Side-chain swaps in a minibinder for an acyl carrier protein

The starting design is a helical minibinder of 68 residues, and the modelling cannot place it on its target with any confidence. That target is an acyl carrier protein, or possibly one domain of it, from an unclassified Cyanobium.

Target: MSSTVKKIDQALLREMSDEEIVEEIVIILRRVVPHDIDDIQLDSSLVGDIGIDSLGTYELVMDAEDRFGIEIKDDQLLELSTVRDIVDFVKEQVE

Starting design: SEEDKETAAAISIIRRADRAQLRRMIKRLRYLRERYGPGDPETMRVIRETEELIAIIIALLLAMGPLQ

Co-folded model of the target and the binder:
Amino acid sequence: MSSTVKKIDQALLREMSDEEIVEEIVIILRRVVPHDIDDIQLDSSLVGDIGIDSLGTYELVMDAEDRFGIEIKDDQLLELSTVRDIVDFVKEQVE
Amino acid sequence: SEEDKETAAAISIIRRADRAQLRRMIKRLRYLRERYGPGDPETMRVIRETEELIAIIIALLLAMGPLQ
Repeated sequence: MSSTVKKIDQALLREMSDEEIVEEIVIILRRVVPHDIDDIQLDSSLVGDIGIDSLGTYELVMDAEDRFGIEIKDDQLLELSTVRDIVDFVKEQVE
Repeated sequence: SEEDKETAAAISIIRRADRAQLRRMIKRLRYLRERYGPGDPETMRVIRETEELIAIIIALLLAMGPLQ
């Protein structure tokens, strides 16, 4: 129903720049985090800078998997800490 | 030890199953929030209960997981 995250066209995703991928991640983060976030950068820490909690982290991962058409494995999930980690993982699976 | 290897395998299996459960619970939670909104007290109670259950499951995973 209306709660489903729409998957990006995979051909488009292959051509997206790092900045475009970050913009998609920012959209997800603003949905997941209940407060305004002023400046999201690649080096922004998900917990320390952005202030996402455990539920929000799982929501972020779930939305990213659905949006980008990727799979984040349990061992990778435990090691995700920054916006850059997510961008790098997306690029590795698309490339 | 062999017991340590078996324990690690069991924890990995539990984490995989709990993650799938969490995904379903989060989708359920979002469905309720989006469809019914804040105007229905019964739905808001279910939403809060679901959030609490998710928090408990996450806390259990952390207590069972890589704690040294």

All structures and binding verdicts here are computed, with no experiment behind them. Each step makes one or more swaps in the template, the best design so far, and is judged against it.

Does L22A weaken binding? The binder's Leu22 lies in helix 1, and without a reliable pose it has no known partners.

Prediction: Yes, it does, and the swap is dropped. The variant has no settled pose either, so contacts offer no explanation. Alanine may simply leave too little hydrophobic surface.

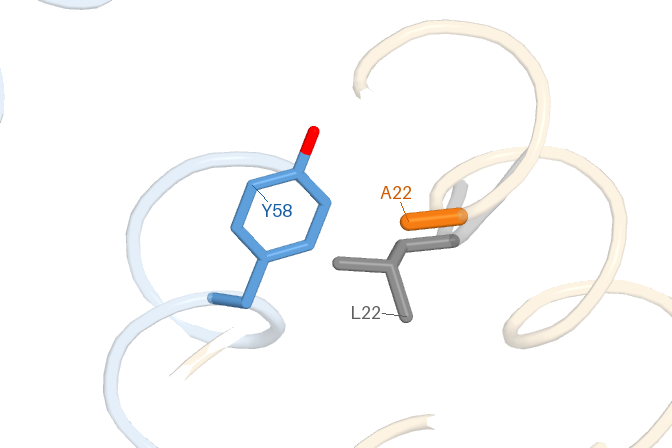
L22A, with the old side chain in gray, the new one in orange and the target's Tyr58 in blue. These views use one predicted model apiece and draw its polar contacts as dashes; the text goes by what most predictions agree on, which may be fewer bonds.

How does R19Y rate as a change to binding? It puts an aromatic ring in place of the binder's Arg19, a helix 1 residue with no assignable contacts yet.

Prediction: Neutral, most likely. Tyr19 rests against the target's Asp74 and Leu78, but this brings no clear advantage, so arginine stays.

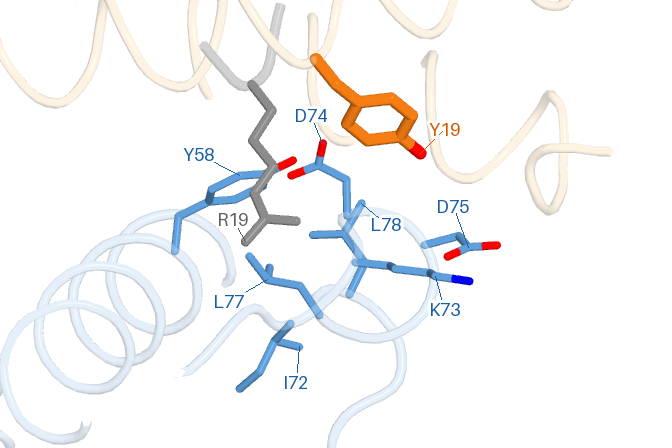
R19Y near the target's Tyr58, Asp74, Leu77 and Leu78.

How would S12R change the interaction with the target? The binder's small Ser12, in helix 1 and without known partners, becomes long and positively charged.

Prediction: It likely wouldn't change it. The binder's placement remains uncertain, and the template keeps its serine.

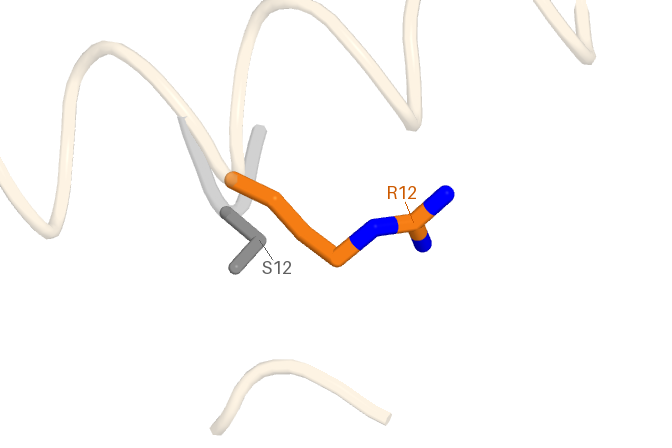
S12R, with the old binder overlaid on the new pose and no target residue near enough to draw.

Does R23Y+R30M weaken binding? Two arginines in the binder's helix 1, their contacts undefined, give way to tyrosine and methionine.

Prediction: Yes, it does, and neither is kept. No dependable pose emerges. Losing two positive charges may be costly against so acidic a target, though the swaps cannot be judged separately.

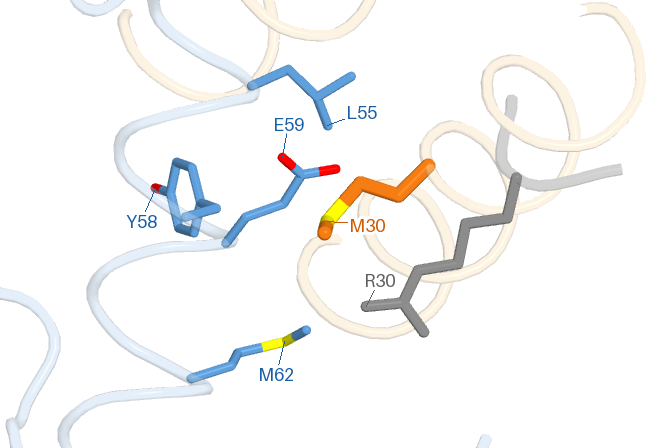
R30M near the target's Leu55, Tyr58, Glu59 and Met62, with the old binder overlaid on the new pose.

How does R23N+R30N rate? The same two arginines become asparagines, which are short, polar and uncharged.

Prediction: Harmful, most likely, so the template stands. The pose is still unresolved. Polarity alone apparently cannot replace the charge or reach of one or both arginines.

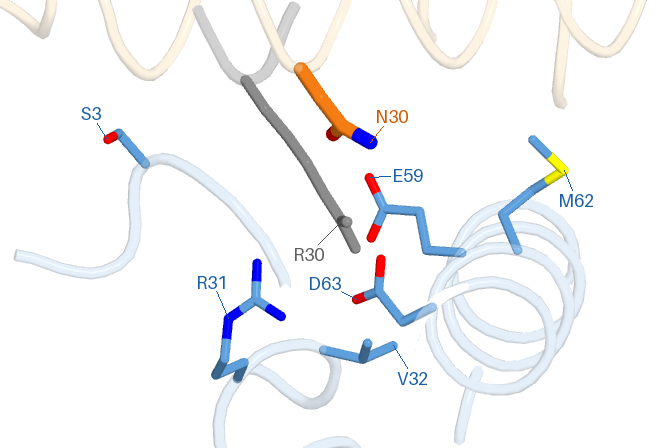
R30N near the target's Arg31, Val32, Glu59, Met62 and Asp63.

How would R23G change the interaction? This removes the side chain of the binder's Arg23 and leaves its Arg30 alone.

Prediction: It would weaken it, and the swap is discarded. There is again no pose to interpret, but glycine offers nothing to pack with and tends to loosen a helix.

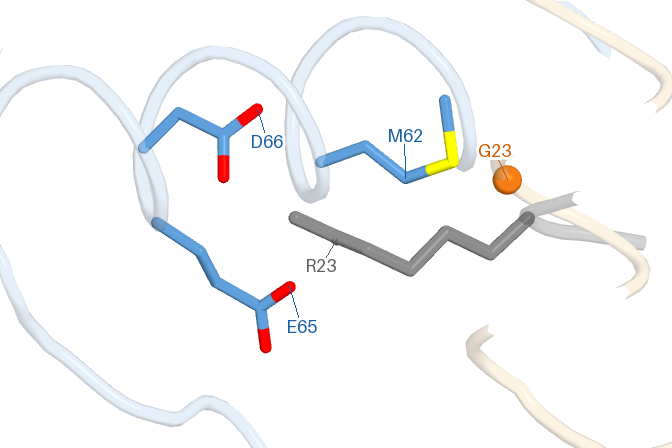
R23G near the target's Met62, Glu65 and Asp66.

Does I47K weaken binding? The binder's Ile47, a branched hydrophobic residue in helix 2 with no established contacts, becomes a flexible, charged lysine.

Prediction: No, it strengthens it greatly, and I47K enters the template. The binder now has a defined pose, with Lys47 lying against the target's Leu55. Lysine can pack with its carbon chain while its charge complements an acidic protein, although this contact alone hardly explains so large a gain.

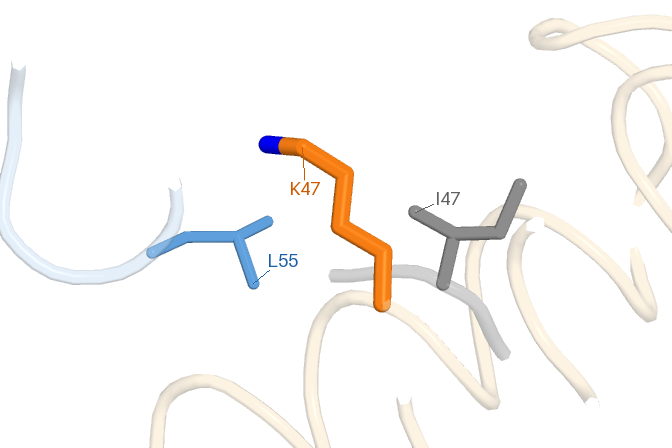
I47K beside the target's Leu55, with the old binder overlaid on the new pose.

How does R23Y+L61T rate? The binder's Arg23 touches the target's Met62 and forms salt bridges with its Glu65 and Asp66. In helix 2, the binder's Leu61 sits against the target's Asp74 and Leu78.

Prediction: Beneficial, most likely, and both swaps are carried forward. Tyr23 stays on Met62 and trades the salt bridges for a hydrogen bond to Glu65. Thr61 keeps leucine's partners and adds the target's Asp75. Elsewhere, binder Lys27 meets Met62, and binder Glu34 leaves the target's Met1. A ring plausibly suits methionine, and a small polar side chain suits the aspartates, but either swap could account for the gain.

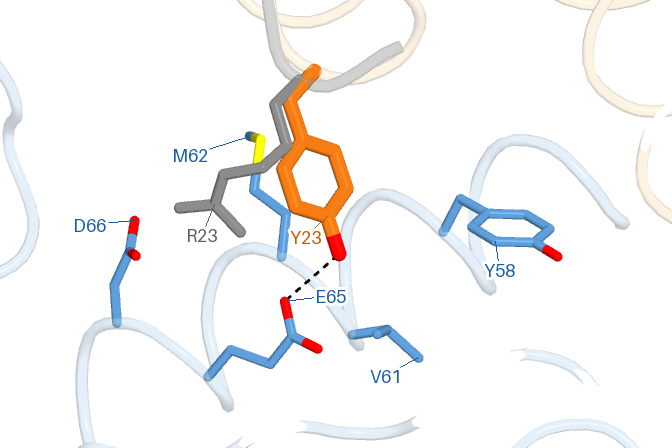
R23Y near the target's Tyr58, Val61, Met62, Glu65 and Asp66.

How would I54L change the interaction? The binder's Ile54, in helix 2, nestles among the target's Ser54, Leu55 and Tyr58.

Prediction: It would weaken it, so isoleucine stays. Leucine has the same partners, but the surroundings shift. Binder Lys47 loses Leu55, and binder Arg30 approaches the like-charged Arg31 of the target, although binder Ile58 gains packing on the target's Leu78. Moving the side chain's branch point probably disturbs how the helices sit.

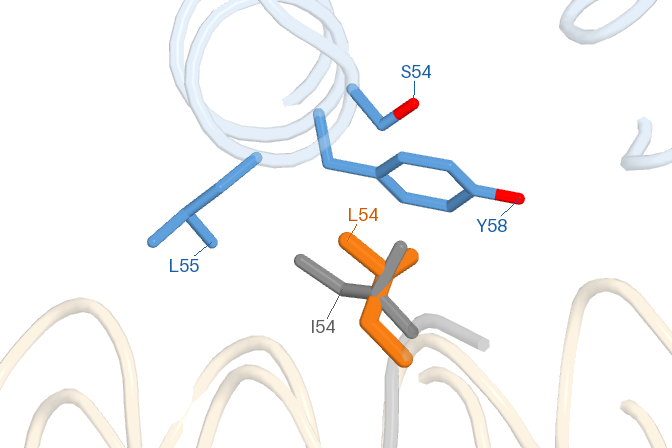
I54L against the target's Ser54, Leu55 and Tyr58.

Does R15L weaken binding? The binder's Arg15, in helix 1, only grazes the target's Asp74.

Prediction: No, it strengthens it, and the template takes on R15L. Leu15 brushes Asp74 just as lightly, so the contacts do not explain the improvement.

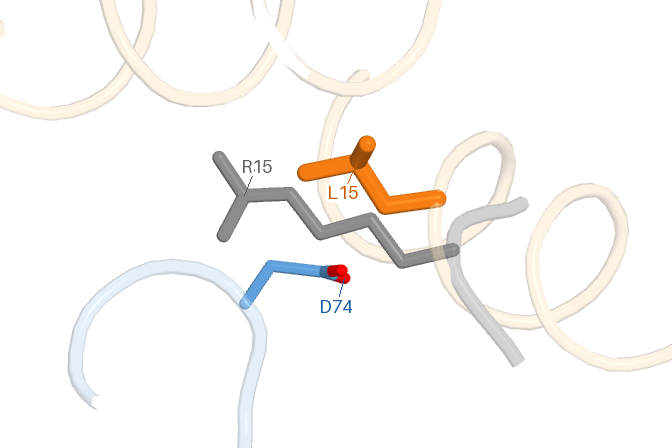
R15L near the target's Asp74.

How does R33A rate? The binder's Arg33, in helix 1, forms a salt bridge with the target's Glu59.

Prediction: Neutral, most likely, and the template is unchanged. Ala33 makes no lasting contact with the target. The bridge may be dispensable because the binder's Arg30 also pairs with Glu59.

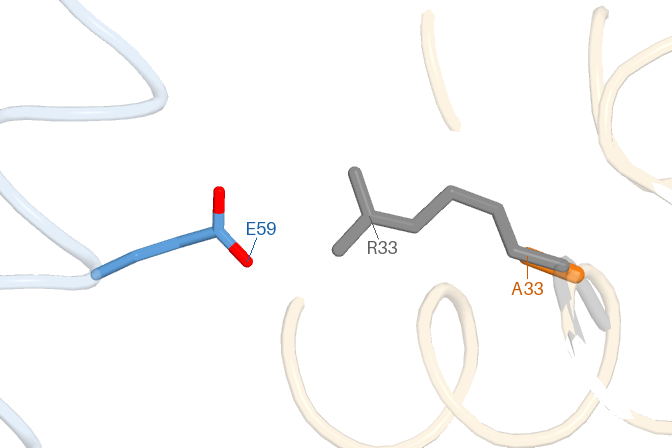
R33A near the target's Glu59.

How would R19L change the interaction? In the current template, Arg19 leans on the target's Tyr58, bridges to its Glu65 and Asp74, and hydrogen bonds to the backbone of its Ile72.

Prediction: It would weaken it severely, and the swap is dropped. Leu19 touches the target's Asp74 and Leu77 but makes none of the polar links. Binder Tyr23 and Thr61 lose some packing too, while binder Arg30 gains packing and a backbone hydrogen bond at the target's Glu59. The likely cost is an oily side chain where acidic groups had a positive partner.

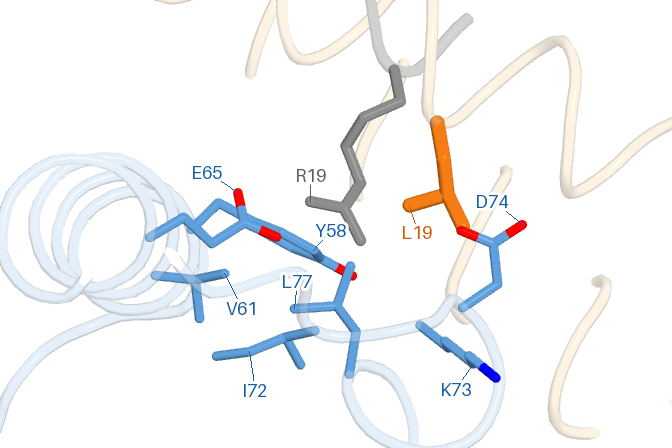
R19L among the target's Tyr58, Glu65, Ile72, Asp74 and Leu77.

Does I58M weaken binding? The binder's Ile58, in helix 2, has only glancing contact with the target's Ser54, Tyr58 and Leu78.

Prediction: No, binding looks unaffected, and isoleucine remains. Methionine just reaches Ser54, and binder Leu62 slips off Leu78. This position seems too lightly engaged for the swap to matter.

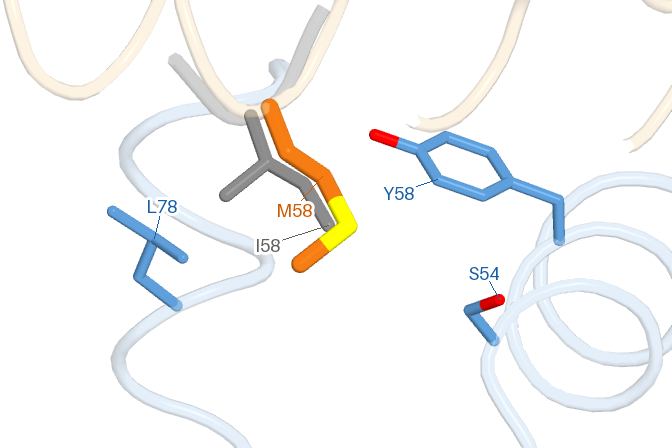
I58M near the target's Ser54, Tyr58 and Leu78.

How does L15P+Y23F rate? The binder's Leu15 skims the target's Asp74, while its Tyr23 lies against the target's Met62 and Glu65 and hydrogen bonds to the latter.

Prediction: Very harmful, most likely, so neither is kept. Pro15 has no stable contact, and Phe23 retains only Met62. The binder's Arg19, Ile26 and Leu62 lose their packing on the target's Tyr58, Leu55 and Leu78, respectively. Proline may distort helix 1, and phenylalanine lacks the hydroxyl that bonded to Glu65, but their shares of the loss are unknown.

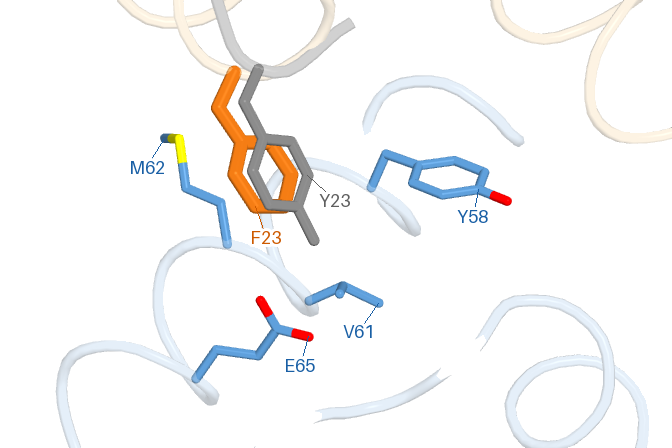
Y23F near the target's Tyr58, Val61, Met62 and Glu65.

How would R33H change the interaction? A shorter, mostly uncharged histidine replaces the binder's Arg33, which pairs with the target's Glu59.

Prediction: It likely wouldn't change it, and the template stands. His33 finds no steady partner, again suggesting that this salt bridge contributes little.

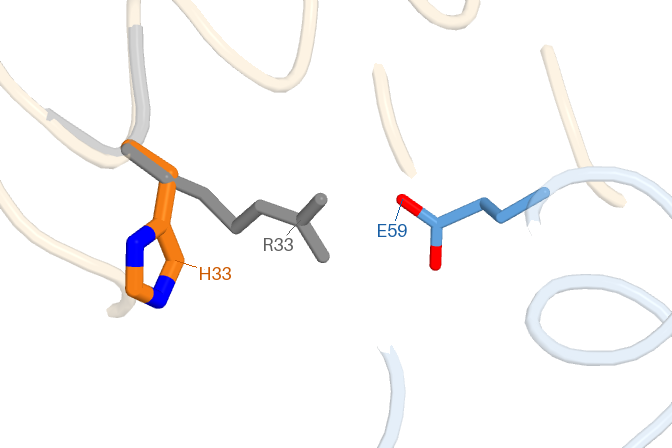
R33H near the target's Glu59.

Does R19F weaken binding? A bare aromatic ring replaces the binder's Arg19, which engages the target's Tyr58, Glu65, Ile72 and Asp74.

Prediction: Yes, by a wide margin, so arginine stays. Phe19 fits against the target's Tyr58, Asp74, Leu77 and Leu78, but the salt bridges and backbone bond vanish. Binder Tyr23 lets go of Glu65, and the target's Glu59 loses binder Ile26 while gaining contact with binder Arg30. Broader packing appears to be a poor trade for arginine's polar network.

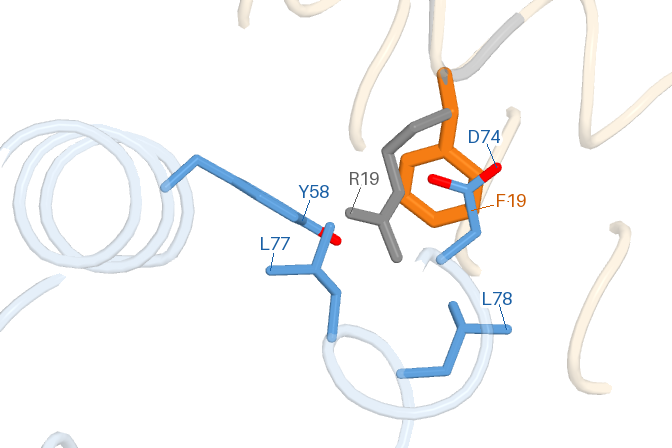
R19F among the target's Tyr58, Asp74, Leu77 and Leu78, with the old binder overlaid on the new pose.

How does R33L rate? Here the binder's Arg33, with its bridge to the target's Glu59, gives way to a hydrophobic side chain.

Prediction: Neutral, most likely, and the swap is not adopted. Leu33 makes no persistent contact. With alanine, histidine and leucine all tolerated, the position looks peripheral.

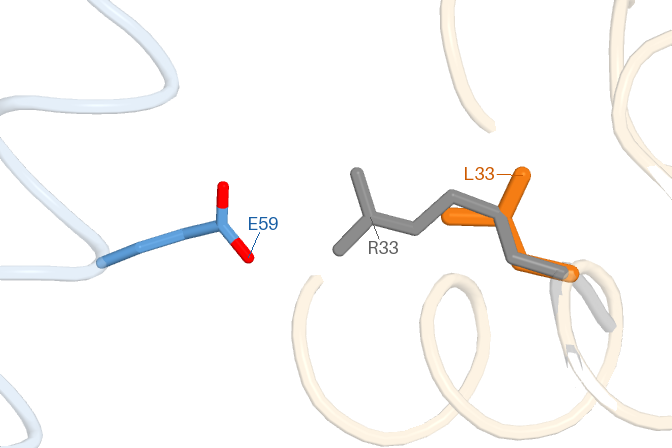
R33L near the target's Glu59.

How would R19Y+R30Y change the interaction? The binder's Arg19 holds the target's Tyr58, Glu65, Ile72 and Asp74, and its Arg30 forms salt bridges with the target's Glu59 and Asp63.

Prediction: It would weaken it sharply, and both arginines stay. Tyr19 makes only packing contacts, with the target's Tyr58, Asp74 and Leu77. Tyr30 rests on Glu59 and hydrogen bonds to Asp63. Binder Tyr23 loses Glu65, and the target's Leu55 exchanges binder Ile26 for binder Glu51. Lost salt bridges are the likely cause, though neither swap is isolated here. R19Y alone is neutral in the starting design, perhaps because there is no settled interface to disrupt.

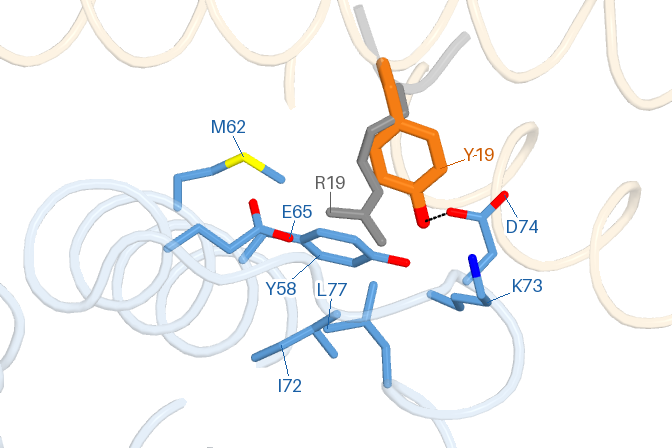
R19Y among the target's Tyr58, Glu65, Ile72, Asp74 and Leu77.

The best design overall carries R15L+R23Y+I47K+L61T. It has a confidently modelled interface and is predicted to bind far better than the start.

Final design: SEEDKETAAAISIILRADRAQLYRMIKRLRYLRERYGPGDPETMRVKRETEELIAIIIALTLAMGPLQ

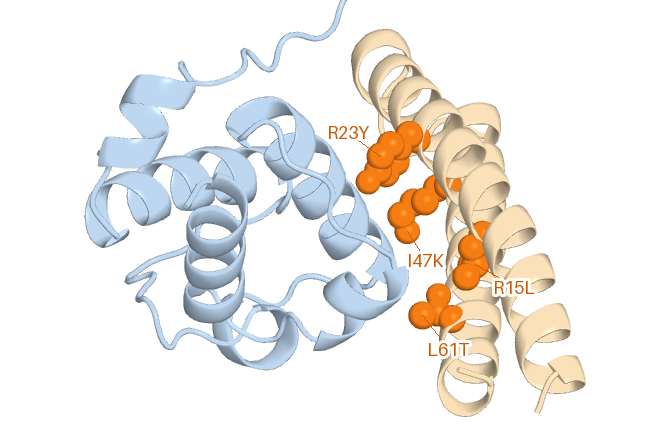
The whole final complex, with the target in pale blue, the binder in pale orange and the side chains that differ from the start as orange spheres.

The predictions favor a binder that covers the target's Leu55, Tyr58, Met62 and Leu78 while meeting the surrounding acids with positive or hydrogen-bonding groups. On the binder, hydrophobic Leu22, Ile26 and Ile54 supply the central packing, with isoleucine preferred to leucine at 54. Arginine at 19 is the clearest polar requirement, tying together the target's Glu65, Asp74 and Ile72 backbone. Lysine at 47 brings a large predicted gain over isoleucine, and leucine does better than arginine at 15. The binder's Tyr23, Arg30 and Thr61 also look well matched to their acidic neighbors, although that evidence comes from paired swaps.

The binder's positions 33 and 58 tolerate the replacements tried. The predictions argue against hydrophobic or aromatic residues at 19 once the interface is formed, against alanine at 22 or glycine at 23, and, less directly, against removing the charge at 30 or combining proline at 15 with the loss of the hydroxyl at 23.